# Substitutions in a nanobody against a Puia dinghuensis protein

The target is the T9SS C-terminal target domain-containing protein from Puia dinghuensis.

Target sequence: MVTVYPNPFYNTISVSAAETFTHLILTSEQGVALWAKEYPGGITNTQIPVSGLPQGLYYLTIDGVTFKLLKN

Starting nanobody, numbered sequentially along the chain: QVQLVESGGGLVQTGDSLRLSCAASGRTSSIAAMGWFRQAPGKERELVAAIFLGIGSTYYADFAKGRFTISRDNAKNMLYLRMSSLKPEDTAVYYCAAGGDGGLINRMSDYEYWGQGTQVTVSS

Here is the predicted structure of the unmutated complex.
């Protein structure tokens, strides 16, 4: 299980999982990539620093699984 | 240590096209994103366009969409900005910038390496 929080988010998106993940991409509502990171050995926790993004809808894709998030 | 050197600026007329180039040298394997920023006299520096070097995705400021194209040549460590349909309001110093992994593509503070800039002047 992958948990992505908080939602809505402000300055940071936190990701916590029971199993490792390796690829994360944050995209705008229009599908434009805004942030991306790889962890080749896998990781179970990370934080995404997203201060400066305008309010609106975003999608975080973690190893092909997509989460809909709201920026306040 | 990464060094960025811009070239290709100059004086052009409204409606002209211009291609800016940025040569990256040094420890370039640490760079995950590159972009172009500009600063007009008396204005704050603003993003023009940026690209993720790994996945190749591009980001454009609204004023650049449809007129400007960012591209890269990873083998030569070159970044390009093709600007078309230039207007007097595009007059600015254009800066090449580069950042490491884990930054937002459109956040200036995540770009840690900067060139000295190249002047673009668009006359009417």
């Amino acid at each position: 299980m992958v948990t992505v929080y908080p939602n809505p988010f402000y300055n940071t998106i936190s990701v916590s999982a029971a199993e490792t993940f390796t690829h994360l991409i944050l995209t705008s509502e229009q599908g434009v990539a805004l942030w991306a990171k790889e962890y080749p050995g896998g990781i179970t926790n990370t934080q995404i620093p997203v201060s400066g993004l305008p309010q609106g809808l975003y999608y975080l894709t973690i190893d092909g699984v997509t989460f809909k998030l709201l920026k306040n | 240590q990464v060094q960025l050197v811009e070239s290709g600026g100059g004086l052009v007329q409204t409606g002209d096209s211009l291609r800016l180039s940025c040569a990256a040298s040094g420890r370039t394997s640490s760079i995950a994103a590159m972009g172009w920023f500009r600063q007009a006299p008396g204005k704050e520096r603003e993003l023009v366009a940026a690209i993720f070097l790994g996945i190749g995705s591009t980001y454009y400021a609204d004023f650049a969409k449809g007129r400007f194209t960012i591209s890269r040549d990873n083998a030569k460590n070159m970044l390009y900005l093709r600007m078309s349909s230039l207007k007097p309001e595009d007059t600015a110093v254009y800066y090449c910038a580069a950042g490491g992994d884990g930054g937002l593509i459109n956040r200036m503070s995540d770009y840690e390496y900067w060139g000295q800039g190249t002047q673009v002047t668009v006359s009417s």

All structures and binding outcomes here are computed predictions, not measurements.

## CDR2 and CDR3 along the target strand

The first variant changes the binder's F to D at position 52 in CDR2 and I to V at position 105 in CDR3. F52 lies against target A33 through A36, while I105 touches target L34 and shares a backbone hydrogen bond with it. Predicted binding is greatly reduced, so the starting design remains the template, the best design so far. No reliable pose emerges. A charge on this nonpolar patch is a plausible cause, but neither substitution is isolated.

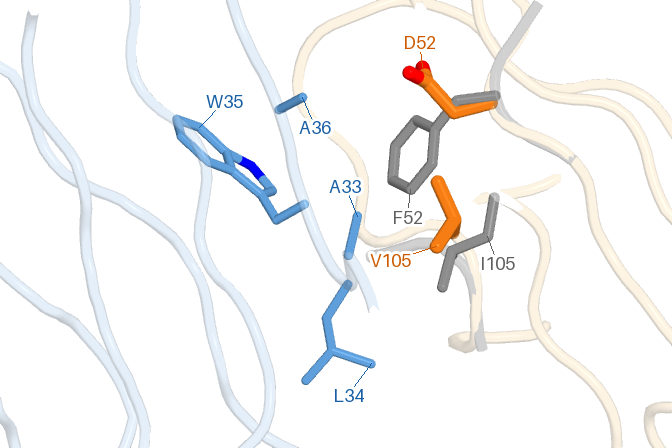
F to D at 52 and I to V at 105, overlaid on the template's pose, with old side chains gray, new ones orange and target A33 through A36 blue. Dashes in these pictures mark polar contacts in a single prediction; the discussion ignores those that don't recur across predictions.

Next come F to W at position 52 and R to K at position 107. F52 covers target A33 through A36, and R107 hydrogen bonds to target P49 and S51. Predicted binding is improved, and this becomes the template. W52 keeps the old contacts and adds a hydrogen bond to the target A33 backbone, while K107 only grazes S51. Binder D101 gains a salt bridge to target K37 and a hydrogen bond to the E38 backbone, and binder G102 pairs backbones with target A36, though binder L104 loses target L34. The new polar contacts probably outweigh the losses, but the credit belongs to the pair.

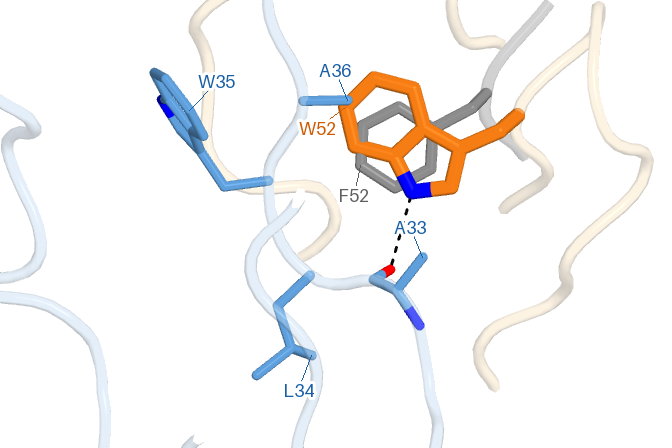
F to W at 52, beside target A33 through A36.

N to D at position 106 alters a binder residue that lightly brushes target G52 and L53. The variant scores far below the template and has no dependable pose. The two side chains are similar in shape, so the likely problem is negative charge beside a nonpolar loop.

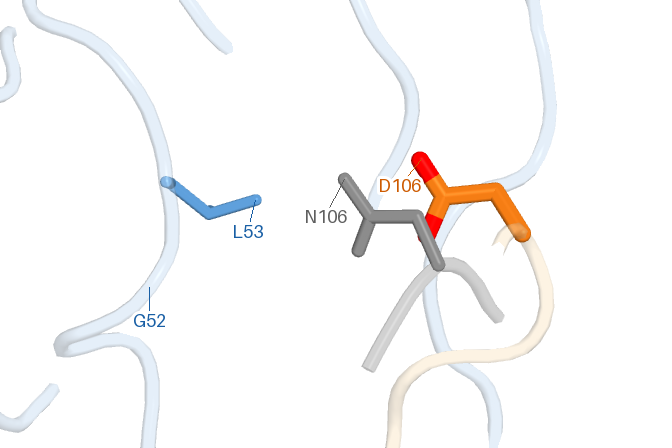
N to D at 106, beside target G52 and L53.

I to M at position 105 replaces the binder residue paired with target L34. Computed binding goes down sharply, and the binder's placement becomes uncertain. Flexible methionine may support the backbone pairing less well than β-branched isoleucine.

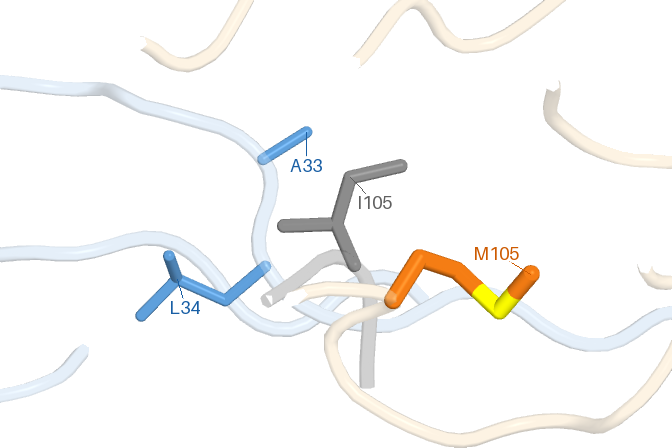
I to M at 105, overlaid on the template's pose near target A33 and L34.

W to V at position 52 comes with L to S at position 104. Binder W52 spans target A33 through A36, and binder L104 rests against target W35, V50 and L53. This variant is expected to be a much weaker binder. It finds no convincing pose, perhaps because two hydrophobic contacts shrink at once.

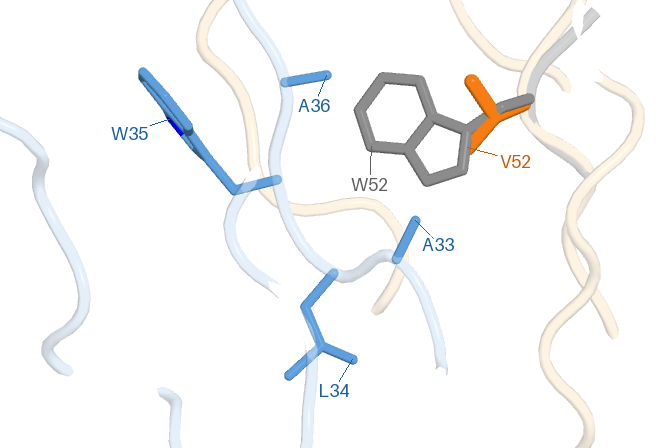
W to V at 52, overlaid on the template's pose near target A33 through A36.

## CDR3 between the target strand and loop

L to V at position 104 is paired with N to G at position 106. The leucine contacts target W35, V50 and L53, and the asparagine skims G52 and L53. Predicted binding falls steeply, leaving no trustworthy pose. Valine may be too short to bridge strand and loop, or glycine may loosen CDR3.

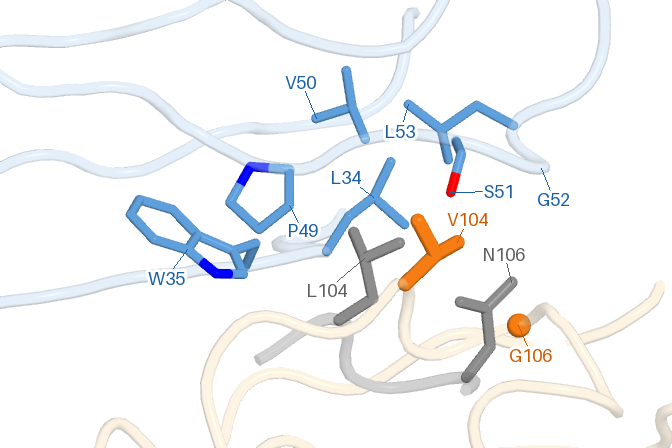
L to V at 104 and N to G at 106, with target W35, V50, G52 and L53.

Another variant combines W to F at position 52, over target A33 through A36, with L to I at position 104, against target W35, V50 and L53. It scores below the template. F52 covers the same residues without the A33 hydrogen bond, and I104 no longer reaches W35. Binder D101 loses its salt bridge and hydrogen bond, and binder G102 its pairing with target A36. Those bonds arrive and leave with W52, which suggests that tryptophan supports them, although a second substitution accompanies it both times.

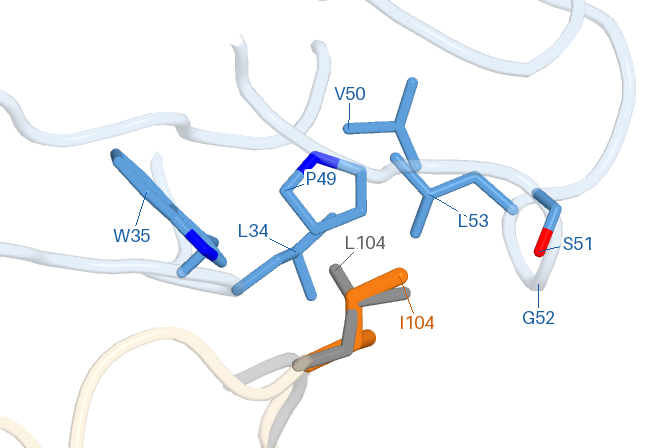
L to I at 104, with target W35, V50 and L53.

D to S at position 101 is tried with L to V at position 104. The aspartate bonds to target K37 and E38, and the leucine meets target W35, V50 and L53. The pair is expected to hurt badly, and the binder cannot be placed reliably. Serine cannot form the salt bridge, but the shorter valine could also be responsible.

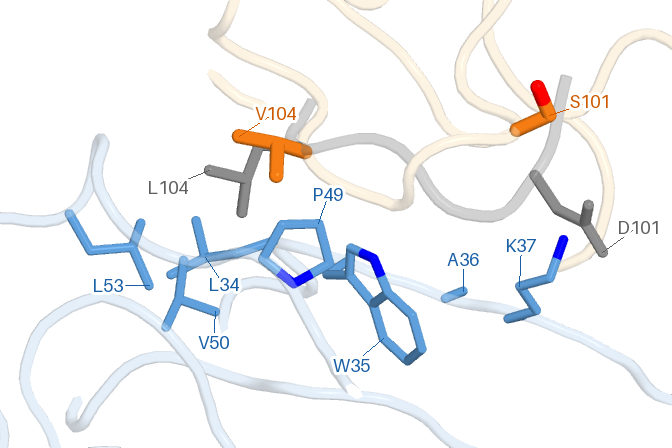
D to S at 101 and L to V at 104, overlaid on the template's pose near target W35, K37, V50 and L53.

## The CDR2 edge and the middle of CDR3

T to A at position 58 trims a binder residue in marginal contact with target V32. Computed binding goes up, and A58 joins the template. Alanine touches V32 just as faintly, so the contacts do not explain the gain.

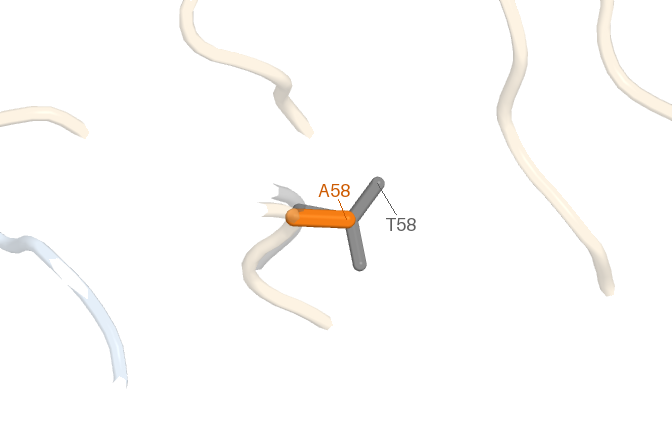
T to A at 58, with no target residue close enough to draw.

I to S at position 105 changes the binder's partner for target L34. Predicted binding is greatly reduced, with no settled pose. Serine has the same backbone groups, so the loss suggests that the pairing also needs a suitably shaped nonpolar side chain.

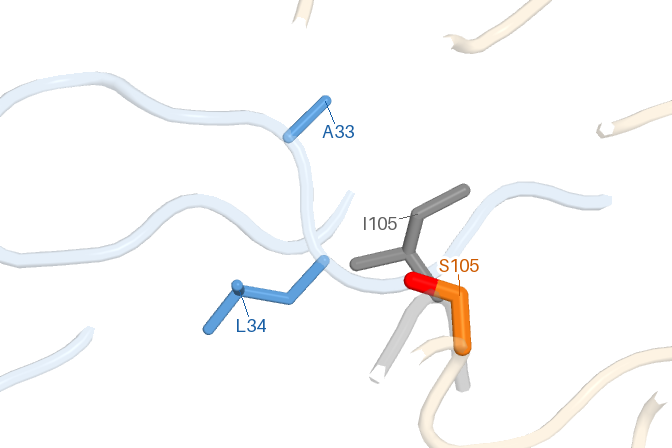
I to S at 105, overlaid on the template's pose near target A33 and L34.

G to T at position 103 accompanies L to T at position 104. The glycine grazes target L34 through A36, and the leucine now contacts target W35, V50, G52 and L53. The variant scores far below the template, and its pose is unresolved. Threonine may crowd the strand at 103, offer too little hydrophobic surface at 104, or both.

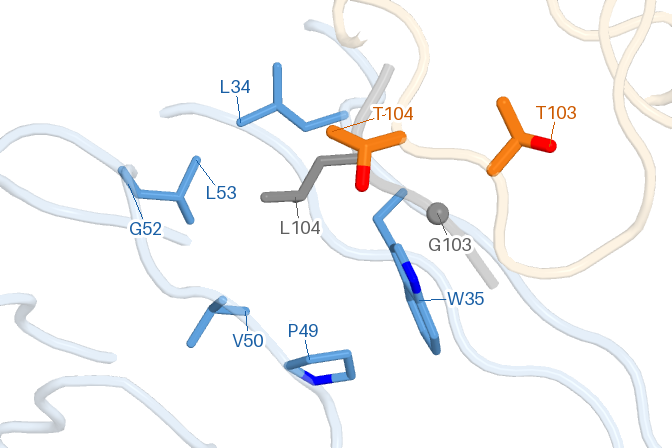
G to T at 103 and L to T at 104, with target L34, W35, V50 and L53.

N to F at position 106 replaces a residue that has no persistent target contact in this template. The variant is expected to be a stronger binder and is carried forward. F106 settles against target G52 and L53. A glycine and a leucine offer an accessible nonpolar surface, which probably suits an aromatic ring and would also explain the loss with aspartate.

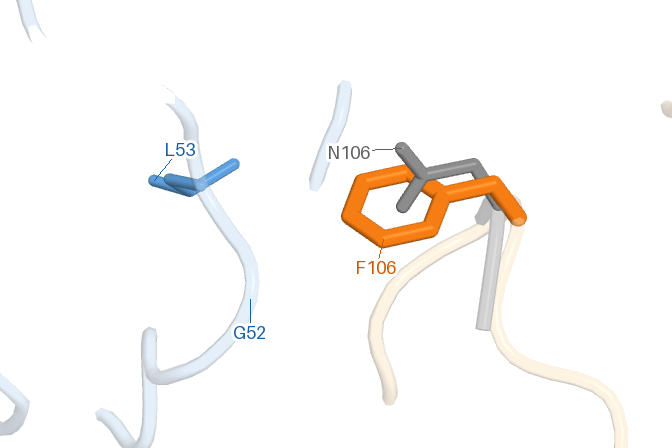
N to F at 106, beside target G52 and L53.

## The flanks of CDR3

G to M at position 99 and M to K at position 108 change two binder residues without lasting target contacts. Predicted binding is essentially unchanged, and the template stays. Neither new side chain engages the target, which likely explains the tolerance.

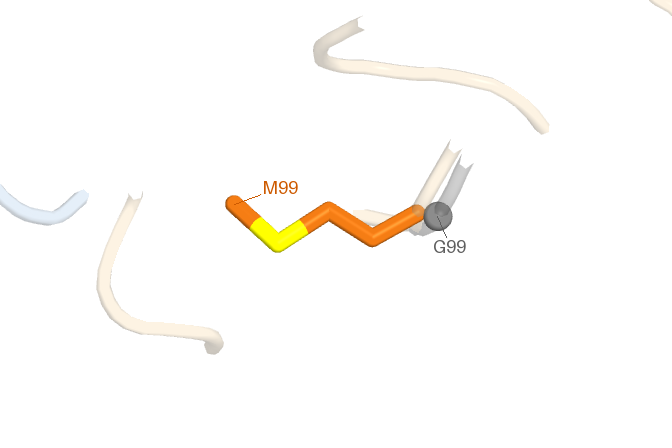
G to M at 99, with no target residue near enough to show.

S to E at position 109 alters another binder residue with no regular target partner. It scores about level with the template and is not kept. The glutamate finds no partner either, so its charge appears to matter little.

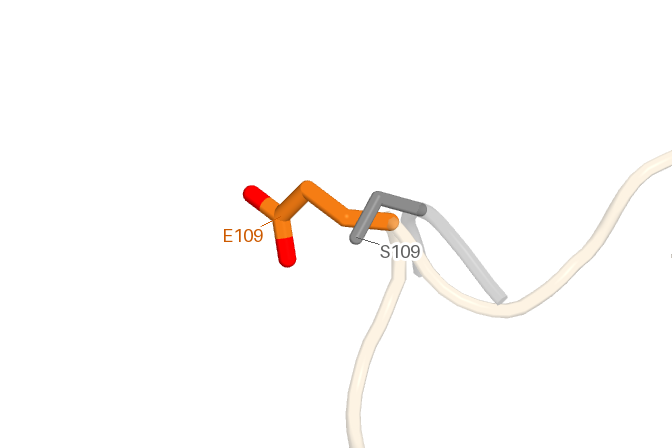
S to E at 109, with no target residue within drawing range.

G to M at position 99 is now tried alone, at a site still free of stable target contact. Computed binding holds about steady, and the template keeps glycine. M99 again stays off the target, making it unlikely that the earlier pair hid two opposing effects.

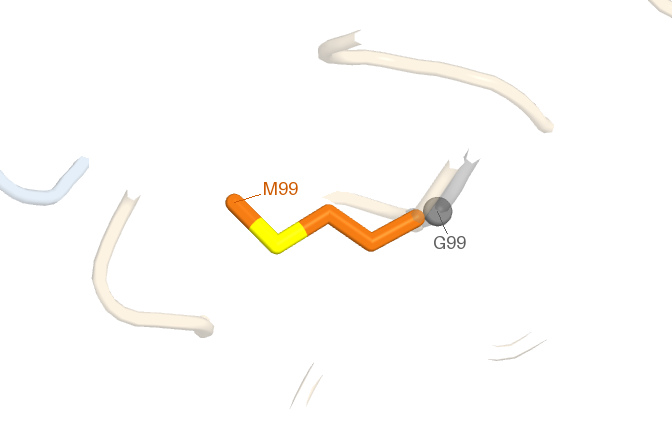
G to M at 99, with no target residue close enough to draw.

## CDR3 beside target L34 and W35

G to W at position 103 enlarges a binder residue that only brushes target L34 through A36. Predicted binding drops heavily, and no credible pose remains. As with the threonine variant, the loop may lack room for a side chain or need a backbone shape that favors glycine.

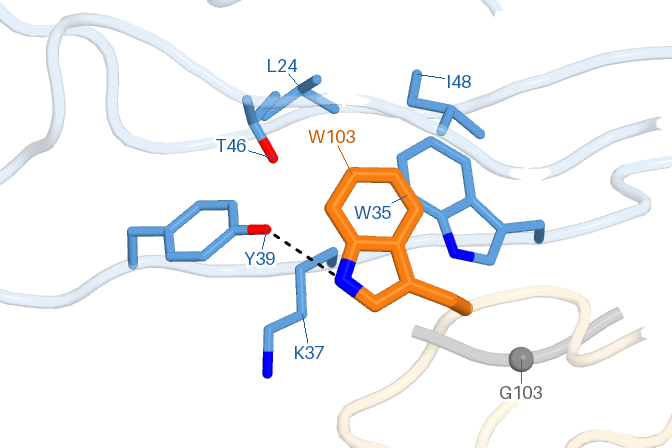
G to W at 103, with target L24, W35, K37, Y39, T46 and I48.

I to M at position 105 is repeated on the current template, where isoleucine still pairs with target L34. The substitution is expected to hurt, though less severely than before, and is not kept. M105 retains both the backbone hydrogen bond and the packing, while target L34 gains contact with binder L104 and loses it with binder W52. Methionine seems to disturb the fit around L34, and the template with A58 and F106 may absorb that better.

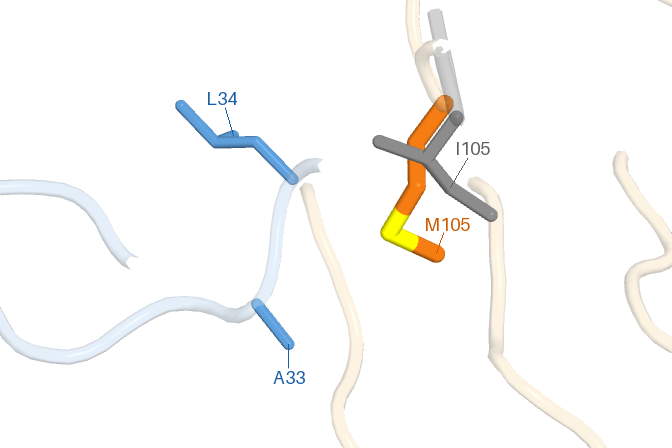
I to M at 105, beside target A33 and L34.

## The whole interface

The best design carries F to W at position 52, T to A at position 58, N to F at position 106 and R to K at position 107. It scores far above the starting nanobody, and its interface is predicted with confidence.

Final sequence: QVQLVESGGGLVQTGDSLRLSCAASGRTSSIAAMGWFRQAPGKERELVAAIWLGIGSAYYADFAKGRFTISRDNAKNMLYLRMSSLKPEDTAVYYCAAGGDGGLIFKMSDYEYWGQGTQVTVSS

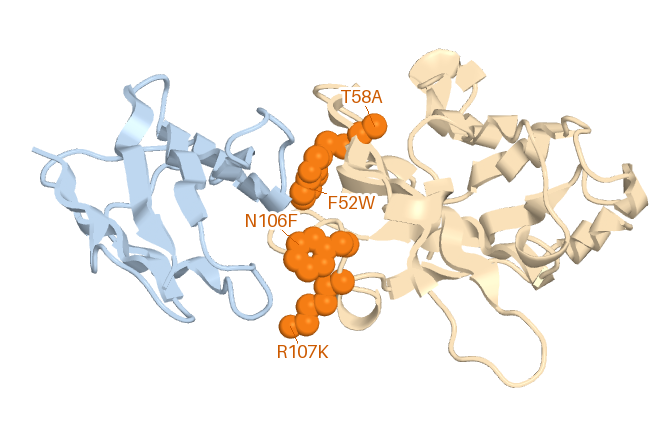
The final complex, with the target pale blue, the binder pale orange and side chains that differ from the start as orange spheres.

The predictions favor a binder that hydrogen bonds to the target's backbone from A33 to E38 and covers the nonpolar surface alongside. In CDR2, that means a large aromatic at 52, with tryptophan also able to donate a hydrogen bond. Binder S57 bonds to the target A33 backbone and binder Y59 lies against target V32 and L34, though neither is varied.

In CDR3, the favored pattern is aspartate at 101 facing target K37, glycines at 102 and 103 along the strand, leucine at 104 against target W35 and V50, isoleucine at 105 paired with target L34, and phenylalanine at 106 over target G52 and L53. The evidence at 52, 101 and 104 comes only from paired substitutions, and G102 is untested. Binder positions 99, 108 and 109 tolerate the changes tried. The predictions argue against small side chains at 52, bulk at 103, shorter or β-branched residues at 104, methionine or serine at 105, and negative charge at 106.